Side-chain chemistry of a minibinder against a Nitrosomonas PEP motif protein

A site built largely from loops poses a mixed chemical problem: exposed backbone, charged side chains and aromatic rings lie close together, and a binder must accommodate them all. The target here is the PEP motif putative anchor domain protein of an unclassified Nitrosomonas, and the binder is a helical minibinder of 63 residues. All structures and binding effects described here are computed, not measured.

Target sequence: MAAPMQWGNTGHWYEFISTPTSATDAFTFAQASTFDGMHGYLATITSADENWFVSNDIAGGSFAWLGGSDAGAPINQFTWRNGPETGQAFTYTSWWRDDPNNVGGEDYVFTNYQIGLWVDYTDSPFHRGEPIGYVIEYGDTPLPLVPEPETYAMLLAGLGLLSIAAHRRKVTEA

Starting binder sequence: DNEEAIAELEALFRHYRRRRREFLEEPKERDGVGTPPSADDQAVIDFYNNVIDIIDDLIRALQ

Predicted starting complex, target first:
């Protein structure tokens, strides 16, 4: 089981999840993930060095979703969708051949069609039967310092269990 | 006809992509993140890339 790996001394950490995952689920799962006091996001690529690290060292040449999309924007106008680069148009790109071609709703980006080369694609967990995973990045996304409502959720779960126990006693007395 | 040929080519596509990934995962003497492959390793990568490209082109031509 691999732990997230830091890119040099940047304070940015990355991990590859190999489970076949649609792009929209990958966005959701990455944001729900946490590491070292940060919440995750699908990797955003702003340089050739970062692209190599993510595509080769982290994803190992596997298909992997990145955090870019043109959904809800003009065709082929990709922006990064989560993390510190949210809303920024792509300045660095590594498209395979003539991509993005965006035929019929190919609104998402995965890397490693060839090593380090990106394609736009539809919201599918597979391409030609090969799984598409995703890379989670953690950097400059601190978790809130104030306790989350999970404390209240645990209290409510506890009260719920007590209520069920009380209800079960009433049923057995009938 | 083309459906069966495409299915066979897709299986080859997955096969050679897997072989390339296995090669990339092998320990190498080359150090460090971002270090380019050796000339010998690059030749192997180029072989897989070329085969994968040919298979991709064939699938697209049949679709």
């Amino acid at each position: 089981m691999a732990a997230p790996m830091q890119w040099g001394n940047t304070g940015h950490w990355y991990e590859f999840i190999s489970t076949p995952t649609s792009a929209t689920d990958a966005f959701t799962f990455a944001q729900a993930s946490t590491f070292d006091g940060m919440h995750g996001y699908l990797a955003t690529i702003t340089s050739a060095d970062e692209n190599w690290f993510v595509s080769n060292d982290i994803a190992g040449g596997s298909f992997a979703w990145l955090g870019g999309s043109d959904a809800g924007a003009p065709i082929n106008q990709f922006t990064w969708r989560n993390g510190p680069e949210t809303g920024q148009a792509f300045t660095y790109t590594s498209w395979w051949r003539d991509d993005p071609n965006n035929v019929g709703g190919e609104d998402y980006v995965f890397t490693n069609y060839q090593i380090g080369l990106w394609v736009d694609y539809t919201d599918s967990p597979f391409h030609r039967g090969e799984p598409i995973g995703y890379v989670i990045e953690y950097g400059d996304t601190p978790l809130p310092l104030v306790p989350e409502p999970e404390t209240y959720a645990m209290l409510l779960a506890g009260l719920g269990l007590l209520s069920i126990a009380a209800h079960r006693r009433k049923v057995t007395e009938a | 006809d083309n459906e069966e040929a495409i299915a066979e080519l897709e299986a080859l596509f997955r096969h050679y992509r897997r072989r390339r990934r296995e090669f990339l995962e092998e320990p190498k003497e080359r150090d460090g993140v971002g270090t380019p492959p050796s000339a010998d390793d690059q030749a192997v990568i180029d072989f897989y890339n070329n085969v994968i490209d040919i298979i991709d082109d064939l699938i697209r031509a049949l679709q």

Each variant is made from, and compared with, the best design so far.

R17W with T35W, versus the starting design, gives the starting design the predicted advantage. In the binder's first helix, Arg17 hydrogen-bonds to the backbone of target Gly61, Asn112 and Tyr113, lies against Phe63 and pairs with Glu130, while the binder's loop residue Thr35 grazes target Trp52. The variant cannot be placed reliably. Indole may be too bulky at position 17, but neither mutation is isolated.

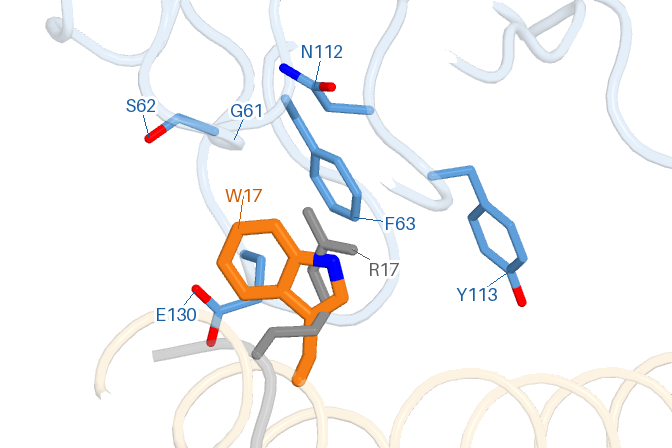
R17W beside target Gly61, Phe63, Asn112, Tyr113 and Glu130, with the old side chain gray, the new one orange and target residues blue. These views use one predicted model apiece and draw its polar contacts as dashes; the text goes by what most predictions agree on, which may be fewer bonds.

Introducing E25R brings a large improvement in predicted binding. Glu25, in the first helix, has no stable contact, whereas arginine hydrogen-bonds to target Ser62 and the backbone of Ala59 and Gly60. Its reach and hydrogen-bond donors probably suit these exposed oxygens, and the charge reversal may help near target Asp57. E25R is carried forward.

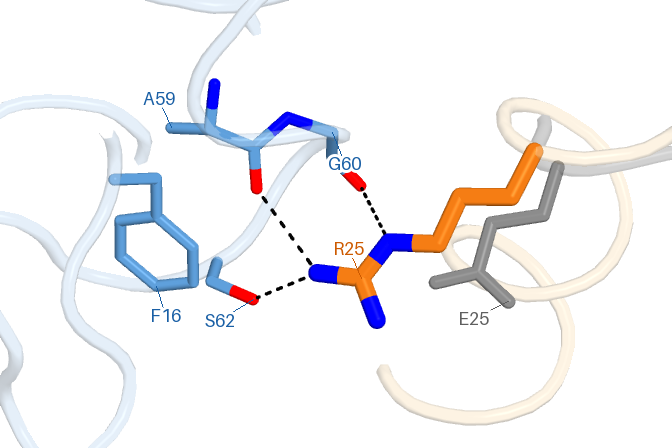
E25R with target Ala59, Gly60 and Ser62.

With F13L and R20E, both in the first helix, the binder's modelled hold loosens greatly. Phe13 rests against target Phe63 and Arg128, but leucine only brushes Arg128. Glu20 stays against target Ile115 without arginine's hydrogen bond to Gln114. Either loss could be responsible.

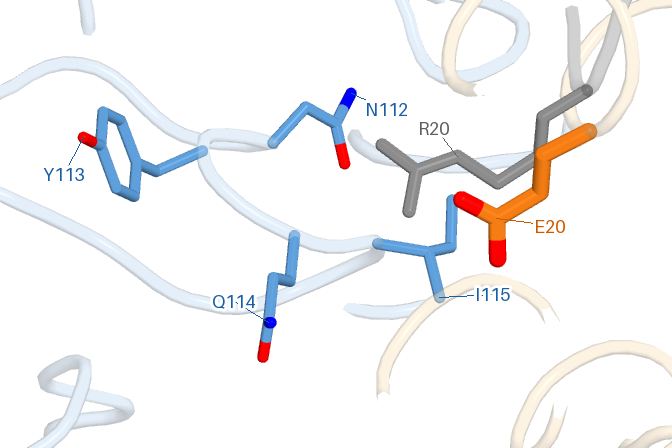
R20E with target Asn112, Tyr113, Gln114 and Ile115.

E10F leaves the binder's predicted grip about as it was. Glutamate and phenylalanine at this first-helix position both lie against target Arg128, suggesting that the contact does not depend on a negative charge. Glu10 stays.

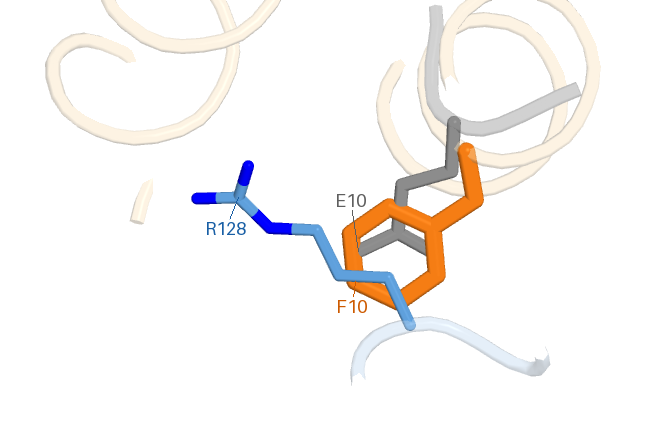
E10F with target Arg128.

With F13I and I52H in place, the binder is expected to bind far worse. Ile13 makes no lasting contact where the ring met target Phe63 and Arg128, although His52, in the second helix, engages target Gln114 more than isoleucine did. The missing ring is a plausible but unisolated cause.

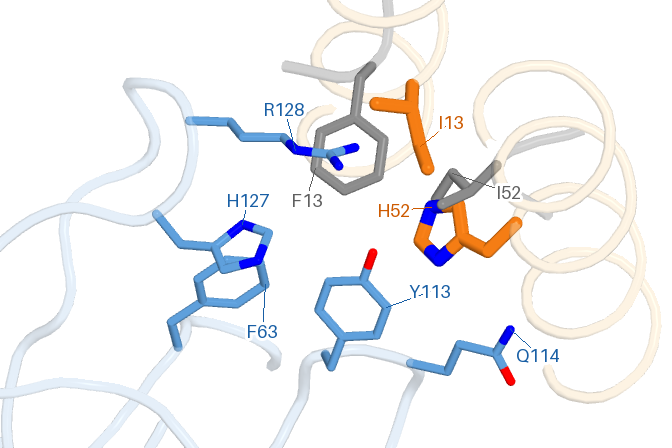
F13I and I52H with target Phe63, Gln114 and Arg128.

For predicted binding, K28R is roughly neutral. Lys28, late in the first helix, has no consistent partner, while arginine hydrogen-bonds to target Asn56 and lies against Asp57. However, binder Arg25 loses its contacts with target Ala59 and Gly60, so gain and loss may cancel. Lys28 stays.

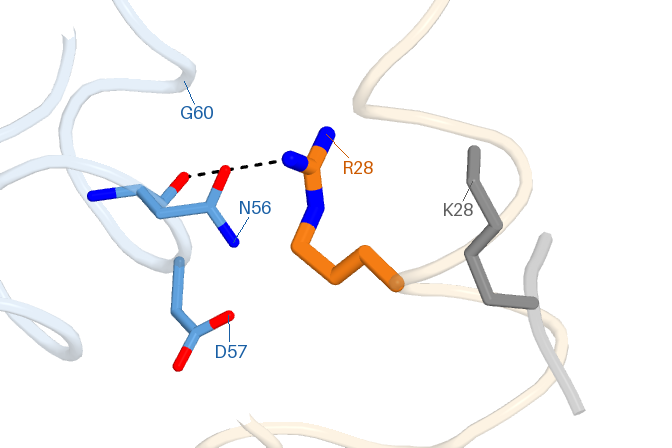
K28R with target Asn56, Asp57 and Gly60, the old binder laid onto the new pose.

R17K with D53E, versus the best design so far, is at a large predicted disadvantage. The mutations replace Arg17, with its backbone hydrogen bonds and salt bridge, and second-helix Asp53, which hydrogen-bonds to target Gln114. Both preserve charge, yet no dependable pose emerges, so the contacts cannot explain the result.

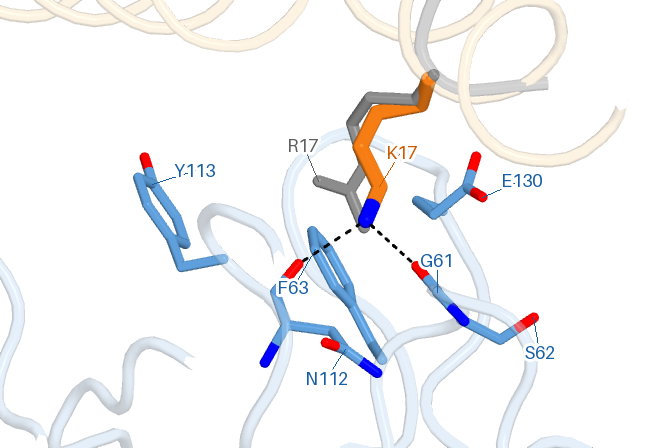
R17K with target Phe63, Asn112, Tyr113 and Glu130.

Introducing E10Q and D56W brings a steep decline in predicted binding, again with no trustworthy pose. Glu10 lies against target Arg128, while second-helix Asp56 forms a salt bridge with Arg128 and a hydrogen bond to Tyr113. Since position 10 tolerates phenylalanine, suspicion falls on exchanging the small acid at 56 for a bulky ring.

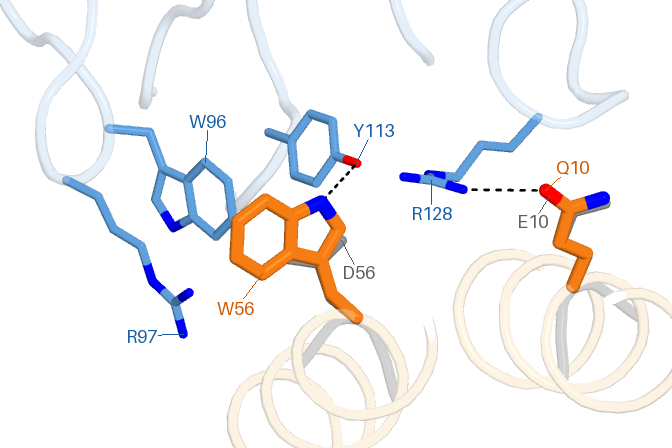
D56W and E10Q with target Trp96, Arg97, Tyr113 and Arg128.

With R17M and D53V, the modelled hold tightens. Met17 gives up arginine's polar bonds but still lies against target Phe63 and Glu130, and binder Phe13 gains contact with target His127 and Glu130. Val53 trades the hydrogen bond to target Gln114 for packing against Trp96, Tyr113 and Gln114. Nonpolar side chains appear to suit these aromatic patches, and both mutations are carried forward.

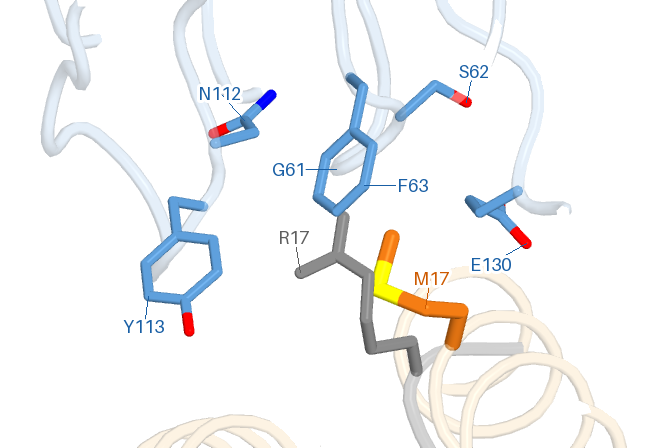
R17M with target Phe63, Asn112, Tyr113 and Glu130.

P27M and Q63E together tighten the predicted grip. Pro27, in the first helix, has no stable contact, and methionine only skims target Trp52. At the binder's C-terminus, Glu63 turns glutamine's hydrogen bond to target Arg128 into a salt bridge. Binder Lys28 also gains a hydrogen bond to the backbone of target Asp57. The charge pair is an attractive explanation, though not tested alone, and both mutations are kept.

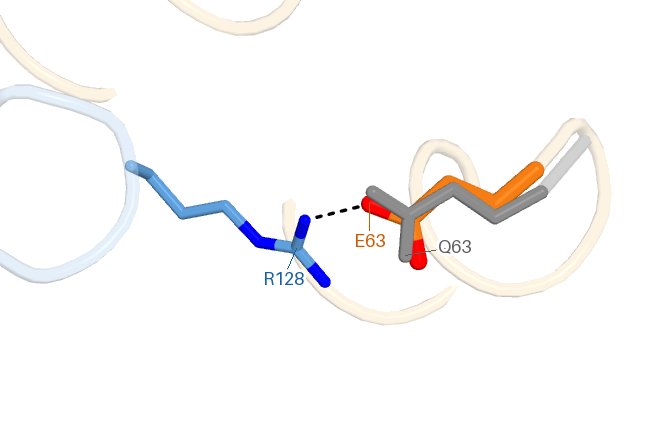
Q63E with target Arg128.

With I59F in place, the binder is expected to bind worse. Both side chains lie against target Arg128 from the second helix, but binder Arg14 loses its hydrogen bond to the Arg128 backbone and its contact with Glu130. The larger ring may disturb the fit of this loop.

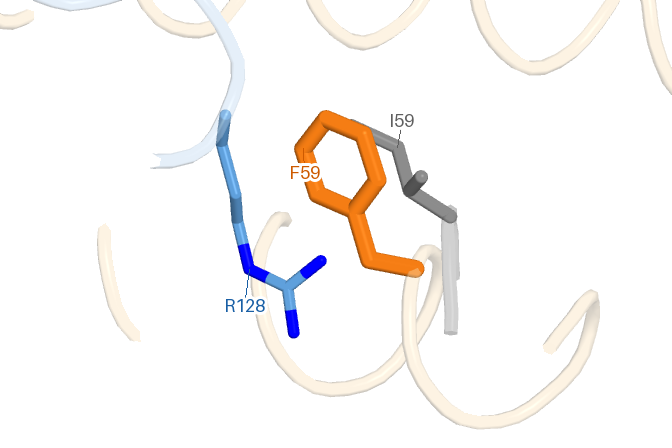
I59F with target Arg128.

For predicted binding, the reversion M17R is detrimental. Arginine regains its bonds to the backbone of target Gly61, Asn112 and Tyr113 and its salt bridge with Glu130, but binder Phe13 loses contact with target His127 and Glu130. This single mutation shows that methionine is preferred in this background, perhaps because arginine's bonds do not repay the cost of shedding water and altering the neighboring packing.

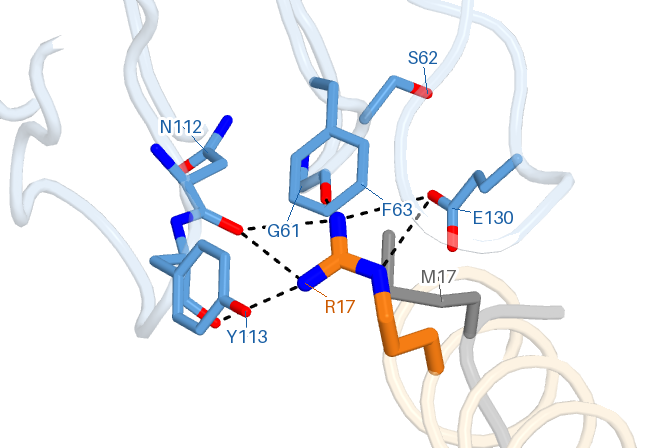
M17R with target Gly61, Phe63, Asn112, Tyr113 and Glu130.

K28R with T35P, versus the best design so far, is a predicted near tie. Arg28 exchanges lysine's hydrogen bond to the target Asp57 backbone for bonds to Asn56, apparently an even trade. Pro35, like threonine, scarcely reaches target Trp52. Neither is kept.

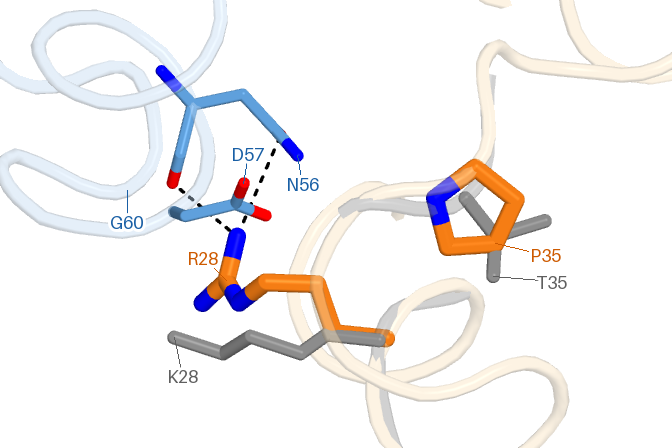
K28R and T35P with target Asn56, Asp57 and Gly60.

Introducing K28R and N50D brings no appreciable shift in predicted binding. Arg28 makes the same exchange, and second-helix position 50 remains at the fringe of target Gln114 as either amide or acid. Neither is kept.

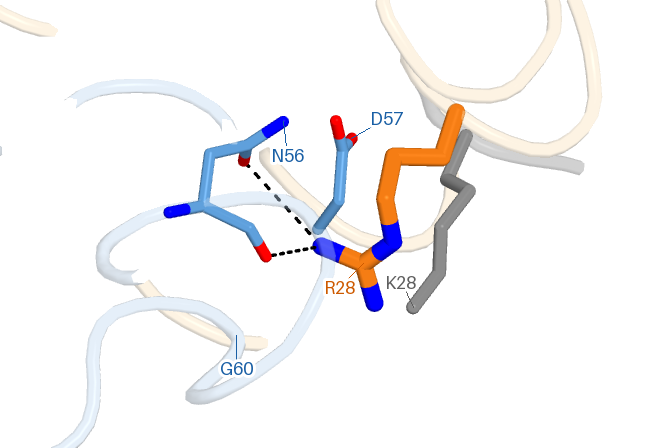
K28R with target Asn56, Asp57 and Gly60.

With N49L and V53I, the modelled hold loosens sharply. In the second helix, Asn49 hydrogen-bonds to target Gln114 and the backbone of Ile115. Leucine loses these bonds and settles against Trp96, Tyr113 and Gln114, the surface Val53 covered, while Ile53 retains only Trp96. Lost hydrogen bonds and crowding may both contribute.

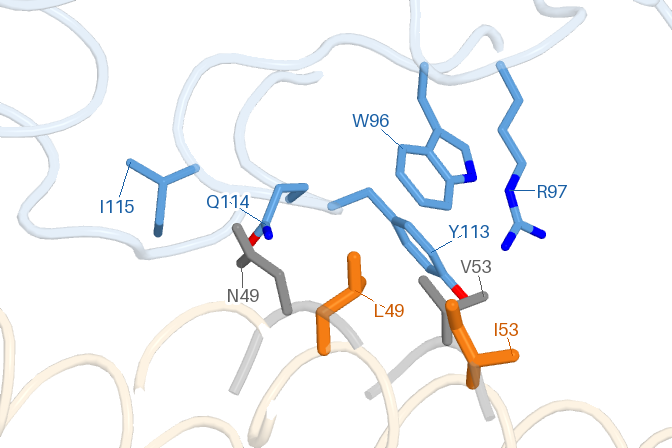
N49L and V53I with target Trp96, Tyr113, Gln114 and Ile115.

F13M and G34D together loosen the predicted grip. Of Phe13's target partners, Phe63, His127, Arg128 and Glu130, methionine keeps only Arg128. In the binder's loop, Asp34 preserves glycine's backbone hydrogen bond to target Asp57 but brings a like charge beside it. Either change could be costly.

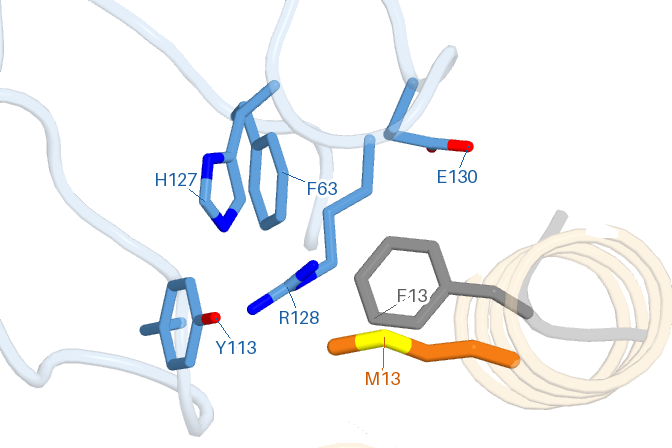
F13M with target Phe63, His127, Arg128 and Glu130.

The best design overall carries R17M, E25R, P27M, D53V and Q63E. It has a confidently modelled interface and is predicted to bind far better than the starting design.

Final binder sequence: DNEEAIAELEALFRHYMRRRREFLREMKERDGVGTPPSADDQAVIDFYNNVIVIIDDLIRALE

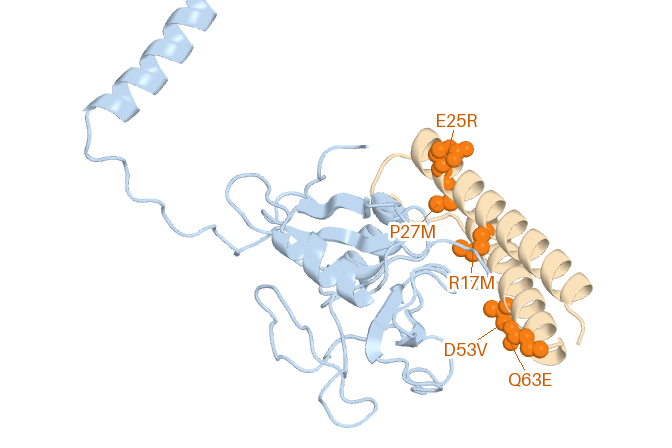
The final complex, with the target pale blue, the binder pale orange and side chains that differ from the start as orange spheres.

The predictions favor nonpolar packing on this target's aromatic residues, bordered by polar contacts. Binder Phe13 and Met17 cover target Phe63, and Val53 fits against Trp96 and Tyr113. Around them, binder Asp56 and Glu63 pair with target Arg128, Asn49 bonds to Gln114 and Ile115, and Arg20 donates hydrogen bonds to exposed backbone. Arginine is strongly favored over glutamate at binder position 25, although its direct contacts do not persist in the final model. Positions 10, 28, 35 and 50 tolerate the changes seen in the near ties.

The predictions disfavor arginine in place of Met17 and phenylalanine in place of Ile59. With less certainty, because the mutations come in pairs, they also advise against losing the ring at 13, tryptophan at 17 or 56, larger nonpolar side chains at 49 and 53 together, and an acid at 20 or beside target Asp57.